The surface this nanobody covers belongs to a transcription regulator from Halobacteria, possibly just one domain of it. The patch brings together the target's N-terminal strand, the helix that follows, the end of a middle helix, and the last helix with its tail. Nothing here comes from experiment: the structures and the effects on binding are all computational predictions.

Target sequence: MSTFEHKTDAEILETLLEHAPVHVTDLAMATDTHAITVDQTCSRLYQQGLIYPLGRGCYKVTDAGRRLVETECDL

Starting nanobody: QVQLVESGGGLVQAGGSLRLSCAASGNILSKGLMGWYRQTPGSQRELVATIFVDNGKFAGNTNYVDSVKGRFTISGDNAKNTVYLQMSSLKPEDTAVYYCNLLQYSRKSRSLYDYWGQGTQVTVSS

Predicted complex (target, then binder):
Amino acid sequence: MSTFEHKTDAEILETLLEHAPVHVTDLAMATDTHAITVDQTCSRLYQQGLIYPLGRGCYKVTDAGRRLVETECDL
Amino acid sequence: QVQLVESGGGLVQAGGSLRLSCAASGNILSKGLMGWYRQTPGSQRELVATIFVDNGKFAGNTNYVDSVKGRFTISGDNAKNTVYLQMSSLKPEDTAVYYCNLLQYSRKSRSLYDYWGQGTQVTVSS
């Protein structure tokens, strides 16, 4: 019963890692999340140093963001 | 479930040094990013320095905001689950409340868990 959590910061960060650069509207569609919530989430991830803006509503994942979510599956 | 306790803040003259400590307790996951943010009144919190937590231990991967590079050093003590911020060559513009932060990632729950300390004041007088 955790469906709301996978539409959170982690899901958006994971989606960006797989598909960046991605526009906020495409993120909203991909995560079934309201655009306002996506914008707020992206602002938070940017302040944490996990993503950076490329302009025109697009984002890309930093090395820190990649390392945080990518390495758990390195076997 | 994680508690963060900062210490080491205070008043110091420009050019001086301080060492901040942040002790973490509770459920520490295998993956995370731990570090320091600072905030002045009327502004958003600014990332200062971070260090990775990998396999439950502090890794050597660090990141700094440009304004503190060469002056601040972040490090960790795995035995104490404590991160340190060594601040040197302090300037009046470093005056802020410094907050410890831990961001933990769980792939199984597909969640980020965000924890904050209560903050410690650093004041640098001219």

Residues are numbered sequentially along each chain, not by an antibody scheme. At the start, the binder's CDR3 runs from target E5 across to L68 and V69, CDR2 sits by target R67, and the framework reaches target Q47 and Q48. Each step mutates the running best and is compared with it, and only an improvement is carried forward.

## Step 1: Y105S

With Y105S in CDR3, computed binding goes down. The tyrosine hydrogen bonds to target E14 and rests against target L68 and V69, whereas the serine variant yields no reliable pose. Serine is probably too short to do either job.

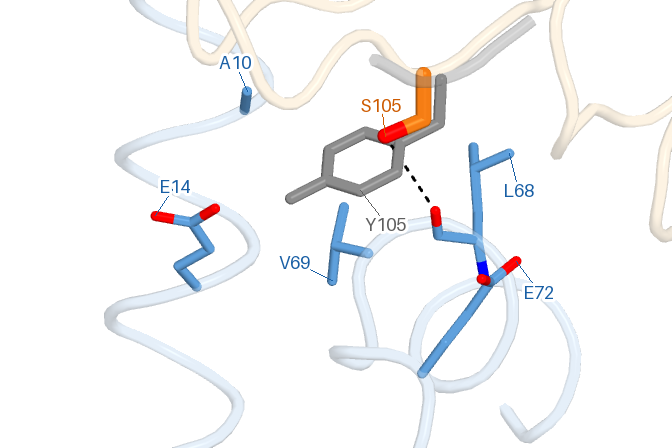
Y105S near target E14, L68 and V69, with the old side chain gray, the new one orange and target residues blue. In every panel, a dashed line is a polar contact in that particular model; only those that persist from model to model count as bonds in the text.

## Step 2: F52D

F52D, in CDR2, is favored by the calculation and becomes the running best. Phenylalanine lies against target A64, R67 and L68; aspartate gives that up for a salt bridge to R67. Binder L47 also loses contact with target Q48. A complementary charge seems worth more here than a greasy ring.

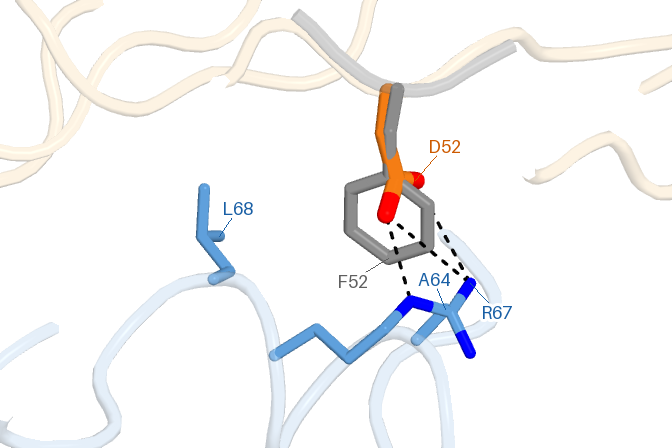
F52D with target A64, R67 and L68.

## Step 3: L103F/Y115R

The CDR3 pair L103F/Y115R sends predicted affinity much lower. Beforehand, L103 only grazes target Q48, L50 and L68, and Y115 has no lasting contact. Afterward the complex cannot be placed with confidence, so the contacts don't reveal which mutation is responsible.

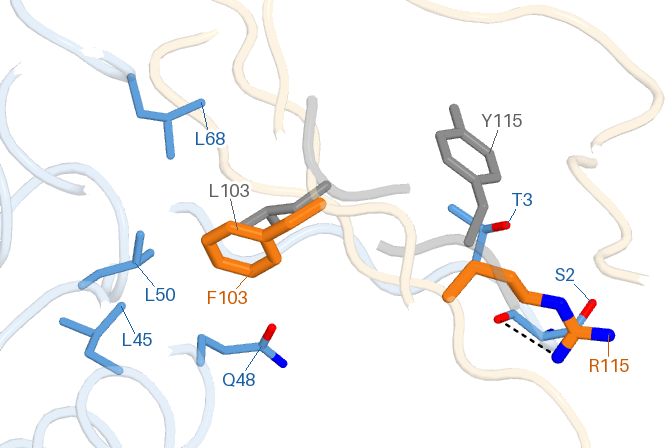
L103F/Y115R with target S2, T3, Q48, L50 and L68.

## Step 4: S111V

S111V leaves computed binding about where it was. This CDR3 serine hydrogen bonds to target E5, while valine keeps the packing on E5 and extends it to target K7. The lost bond and the added surface may cancel out, and serine stays.

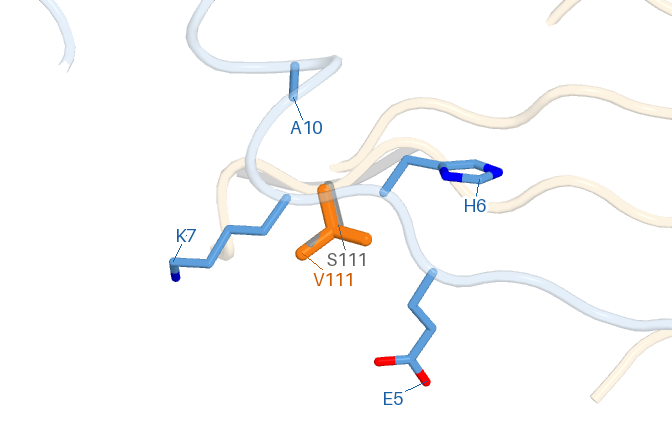
S111V beside target E5, H6, K7 and A10.

## Step 5: L103M

Predicted affinity is lower with L103M. Methionine settles against target Q48, L50 and L68, which leucine merely brushes, so the contacts alone would suggest a gain. One possible cost is holding a more flexible side chain still.

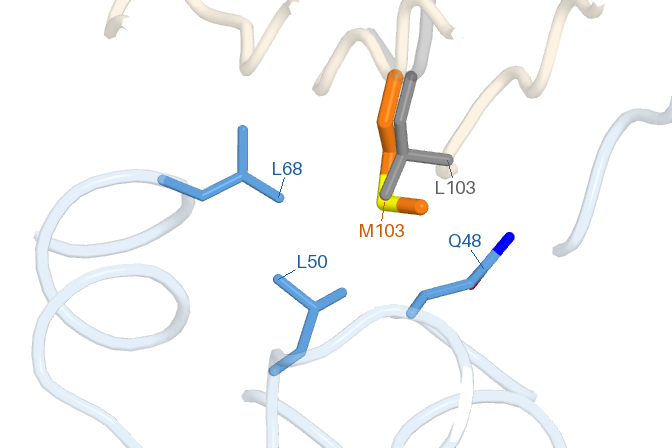
L103M with target Q48, L50 and L68.

## Step 6: D52F/S111R

D52F/S111R is disfavored by the calculation. Restoring phenylalanine brings back the original packing but removes the salt bridge to target R67. Arginine at 111 leaves target E5 and only skims A10. Binder L47 regains target Q48 and binder R107 hydrogen bonds to target T71. Undoing step 2 could account for the decline by itself.

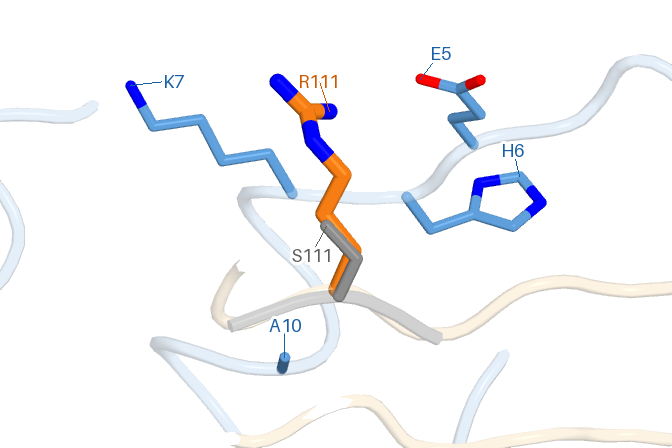
S111R near target E5, H6, K7 and A10.

## Step 7: G32Y/Y113T

Computed binding goes down with G32Y/Y113T. In CDR1, tyrosine makes no more of target L68 than glycine does, and in CDR3, threonine loses Y113's packing on target E5. That loss may matter, though it isn't isolated. New contacts from binder K31, Y105 and D114 to target E70, A10 and Q48, respectively, don't compensate.

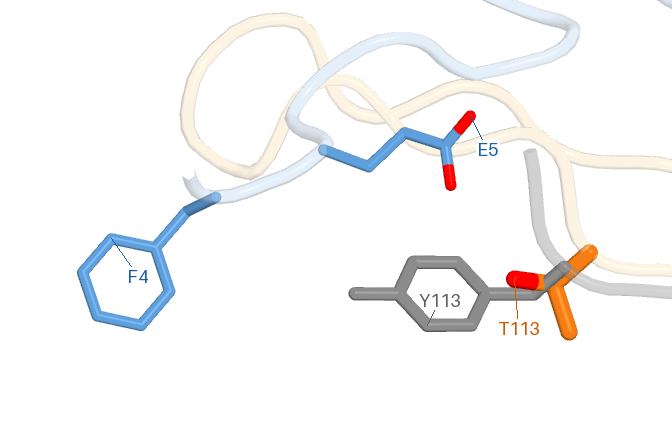
Y113T beside target F4 and E5.

## Step 8: R107F/Y113G

For R107F/Y113G, both in CDR3, predicted affinity is lower. R107 rests on target T71 and Y113 on target E5, and both replacements make only glancing contact, although binder S111 picks up target K7. Either loss could be the cause, and glycine may also loosen the loop.

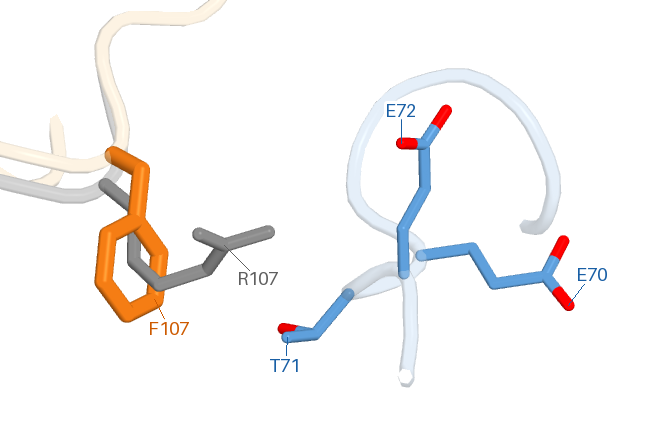
R107F near target E70, T71 and E72.

## Step 9: S111V/D114E

With S111V/D114E, computed binding goes up, making this the running best. Valine again lies against target E5 and K7. At 114, aspartate hardly reaches the target, but glutamate, one carbon longer, hydrogen bonds to target H6 and Q48 and leans on H6.

The backbone joins in: E114 pairs with the main chain of target F4, and framework W116 pairs with that of S2 while packing on both. The binder now runs alongside the target's strand as in a β-sheet. Since S111V alone changed little, D114E is the likely driver, possibly helped by the valine.

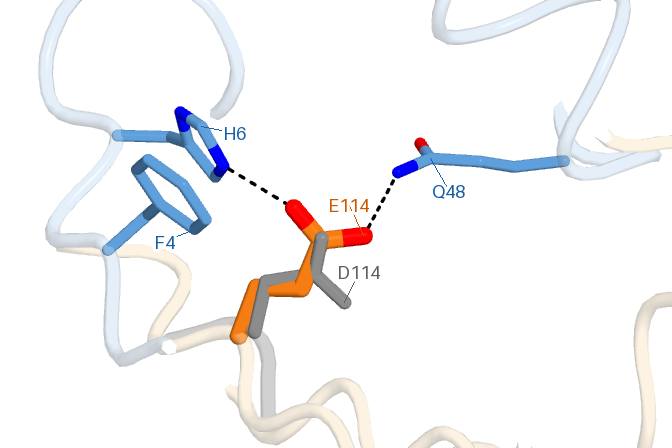
D114E with target F4, H6 and Q48.

## Step 10: K31Y/L112F

The calculation disfavors K31Y/L112F. In CDR1, tyrosine lies on target R67, L68 and T71, where lysine makes little contact. In CDR3, phenylalanine keeps leucine's backbone bond to target H6 and its packing on D9, A10 and L68, and adds H6, L13 and V69.

Binder Y105 gains target A10, but R107 slips off target T71 and E114 stops packing on H6. The larger rings may be displacing their neighbors.

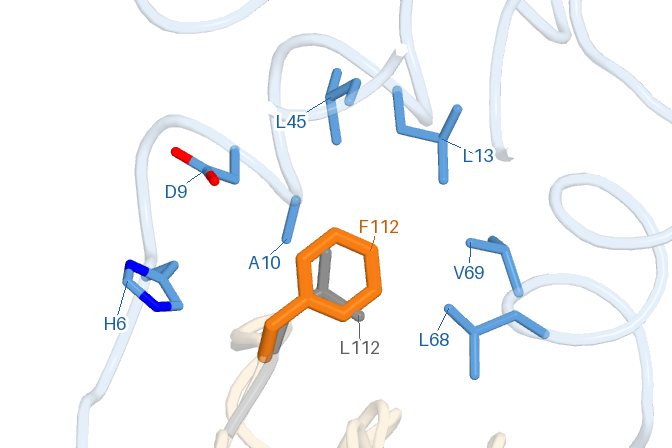
L112F among target H6, D9, A10, L13, L68 and V69.

## Step 11: R110Y

R110Y, in CDR3, lowers predicted affinity. Arginine's salt bridge to target E14 gives way to simple packing, and binder Y105 trades its packing on E14 for target A10. This acidic spot appears to prefer a positive partner.

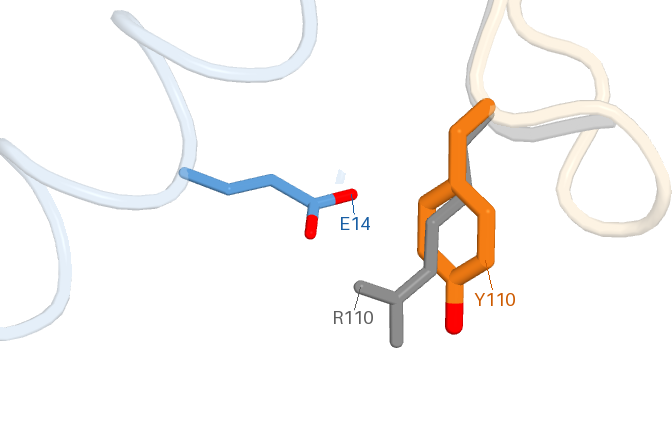
R110Y next to target E14.

## Step 12: D54K/S109E

D54K/S109E is favored by the calculation and takes over as the running best. Neither position has a stable contact beforehand. Afterward, K54 in CDR2 just brushes target E72, and E109 in CDR3 still has no partner.

The visible gains are elsewhere: binder K31 hydrogen bonds to the backbone of target R67 and E70, and binder R110 packs against target E11. A positive charge may suit the target's acidic tail, but the contacts don't show which mutation helps.

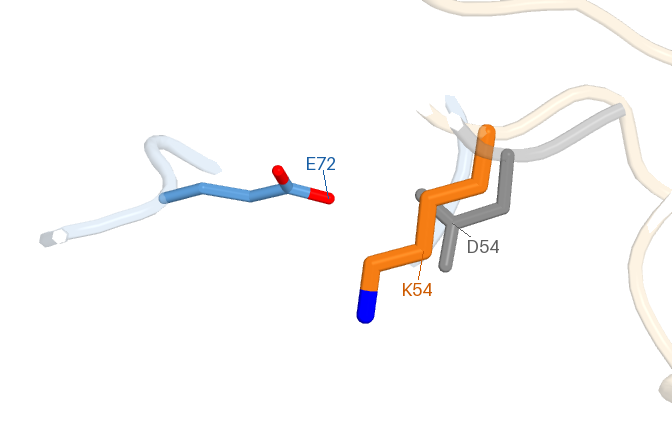
D54K near target E72.

## Step 13: R110N/V111W

Computed binding drops sharply with R110N/V111W. R110 forms salt bridges to target E11 and E14, while neutral asparagine manages only a hydrogen bond to E14. Tryptophan keeps valine's contact with target E5 and K7 but not H6.

Binder Y105 and E114 also lose packing, and gains at K54 and L103 don't rescue the design. The missing charge fits step 11, though tryptophan's bulk may contribute.

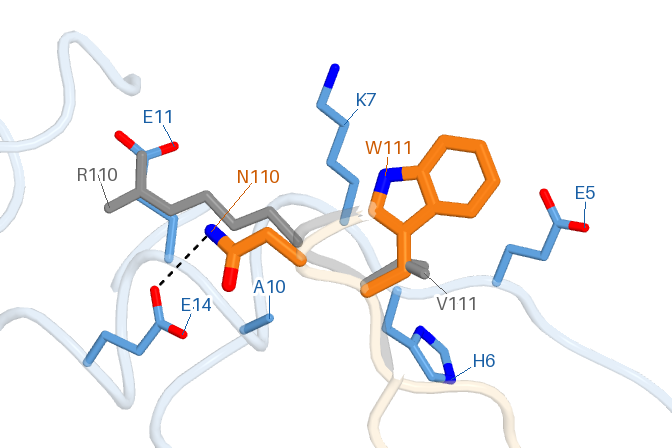
R110N/V111W with target E5, H6, K7, E11 and E14.

## Step 14: Y113L

Y113L makes little difference to predicted affinity and is not kept. Leucine rests on target E5 as tyrosine does, although binder E114 loses its packing on H6. Together with steps 7 and 8, this suggests that position 113 needs some bulk but not necessarily a ring.

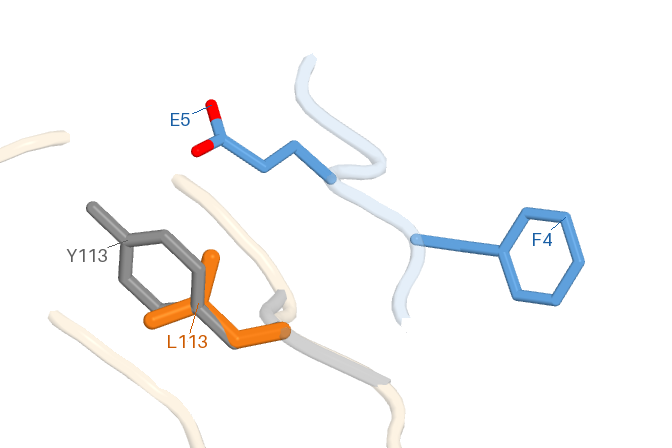
Y113L beside target F4 and E5.

## Step 15: D52K/L103I

D52K/L103I is strongly disfavored by the calculation. Lysine puts a positive charge beside target R67, replacing the salt bridge with a likely repulsion. Isoleucine touches target Q48 just as leucine does, while binder L112 loses target L68. The charge reversal is the obvious suspect, but step 5 shows that position 103 is sensitive too.

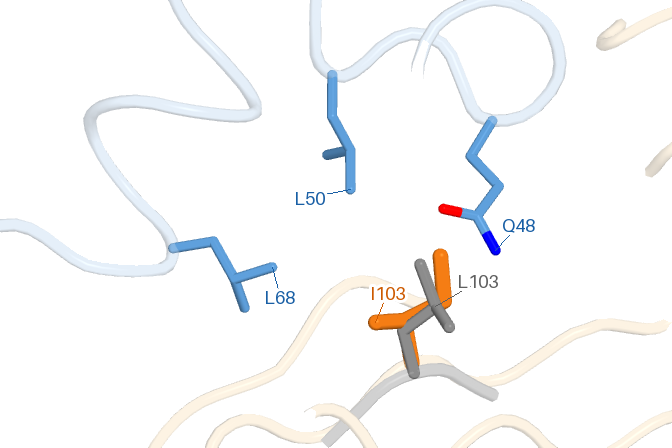
L103I with target Q48, L50 and L68.

## Step 16: Y105M/Y115E

With Y105M/Y115E, predicted affinity is far lower. Methionine keeps the packing on target E14, L68 and V69 and adds A10, but cannot make tyrosine's hydrogen bond to E14. Glutamate at 115 stays against target T3 and adds a hydrogen bond to it.

Binder R110 loses target E11, and R107 loses T71. The missing hydroxyl or the extra negative charge near an acidic target could each play a part.

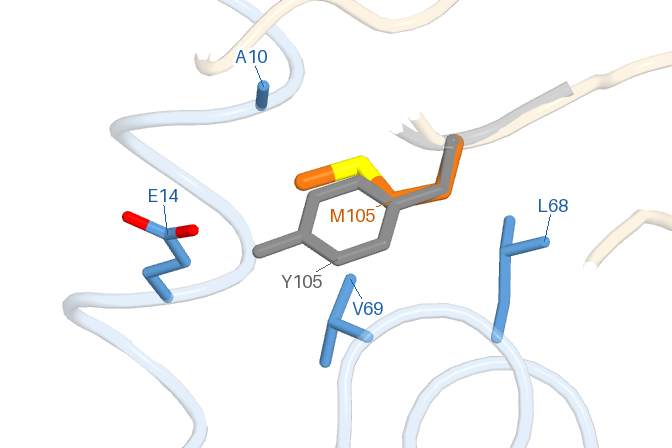
Y105M among target A10, E14, L68 and V69.

## Step 17: R107Y

Computed binding goes down with R107Y. Arginine hydrogen bonds to the backbone of target V69 and lies against T71, while tyrosine scarcely reaches T71. Binder R110 also loses its salt bridge to target E11 and some packing. R107 may therefore help to position this part of CDR3.

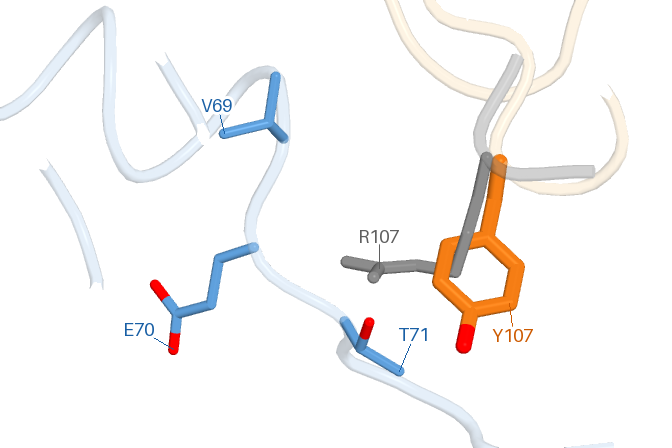
R107Y near target V69, E70 and T71.

## Step 18: L33V/Y115N

L33V/Y115N leaves predicted affinity essentially unchanged and is set aside. In CDR1, valine sits on target L68, which leucine only grazes. Asparagine keeps the packing on target T3 and adds a hydrogen bond, and binder Y113 reaches T3 as well. Binder W116, however, lets go of target S2, so gains and losses may balance.

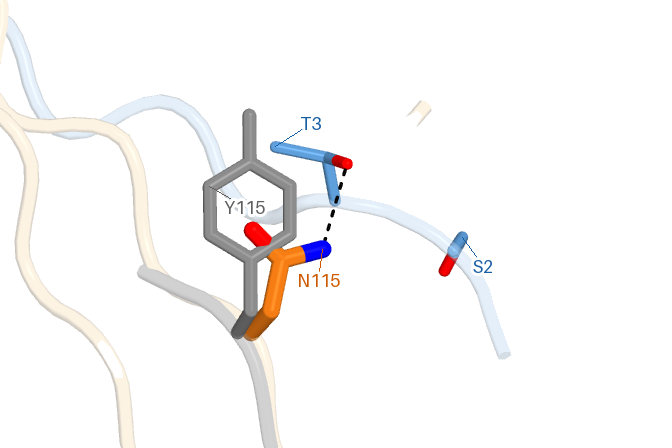
Y115N beside target S2 and T3.

## Step 19: V111W/Y115S

V111W/Y115S brings a large fall in computed binding. Tryptophan again loses valine's contact with target H6, and serine swaps packing on target T3 for a hydrogen bond. Binder L112, E114 and W116 lose packing on target L68, H6 and S2, respectively. Both variants with W111 fare badly, which hints that it is too large, though it is never tried alone.

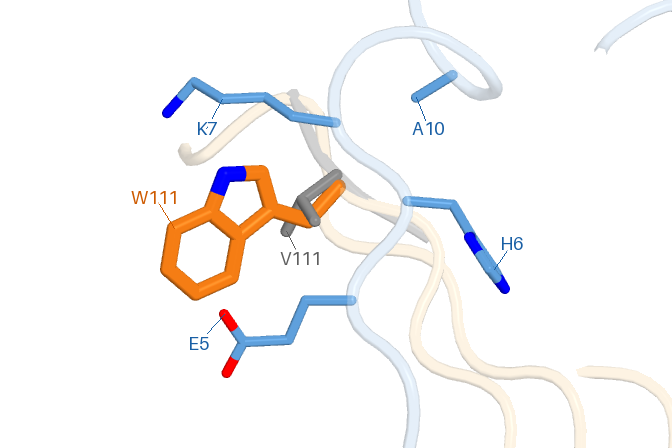
V111W with target E5, H6, K7 and A10.

## What this target wants

The best design overall comes from step 12 and carries F52D, D54K, S109E, S111V and D114E. Its predicted affinity is much higher than that of the starting nanobody, and its modelled interface is moderately confident.

Final nanobody: QVQLVESGGGLVQAGGSLRLSCAASGNILSKGLMGWYRQTPGSQRELVATIDVKNGKFAGNTNYVDSVKGRFTISGDNAKNTVYLQMSSLKPEDTAVYYCNLLQYSRKERVLYEYWGQGTQVTVSS

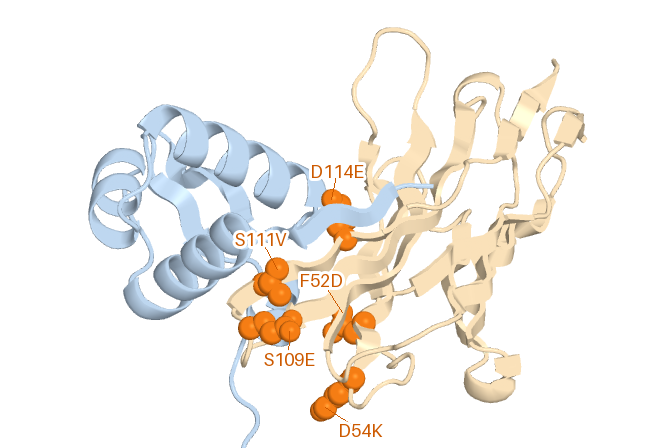
The final complex, with the target pale blue, the binder pale orange and side chains that differ from the start as orange spheres.

The predictions favor matched charges: aspartate at binder position 52 for target R67, and arginine at 110 for target E11 and E14. They also favor pairing with the target's N-terminal strand through the backbones of binder L112, E114 and W116, with glutamate at 114 long enough to reach target H6 and Q48. Along that strand, a small residue such as valine suits 111, and tyrosine or leucine suits 113.

Around target L68 and V69, the calculation prefers tyrosine at binder 105, which combines packing with a hydrogen bond to target E14, and no tested variant improves on leucine at 103 or 112. Binder K31 and R107 supply hydrogen bond donors to the target's backbone where its last helix ends. K54 and E109 are favored as a pair, for unclear reasons.

The predictions argue against shrinking binder 105 or replacing the arginines at 107 and 110 with rings. Less certainly, they warn against a positive charge at 52, tryptophan at 111 and very small residues at 113. Extra contact alone is a poor guide, since variants at 103 and 112 touch more of the target yet have lower predicted affinity.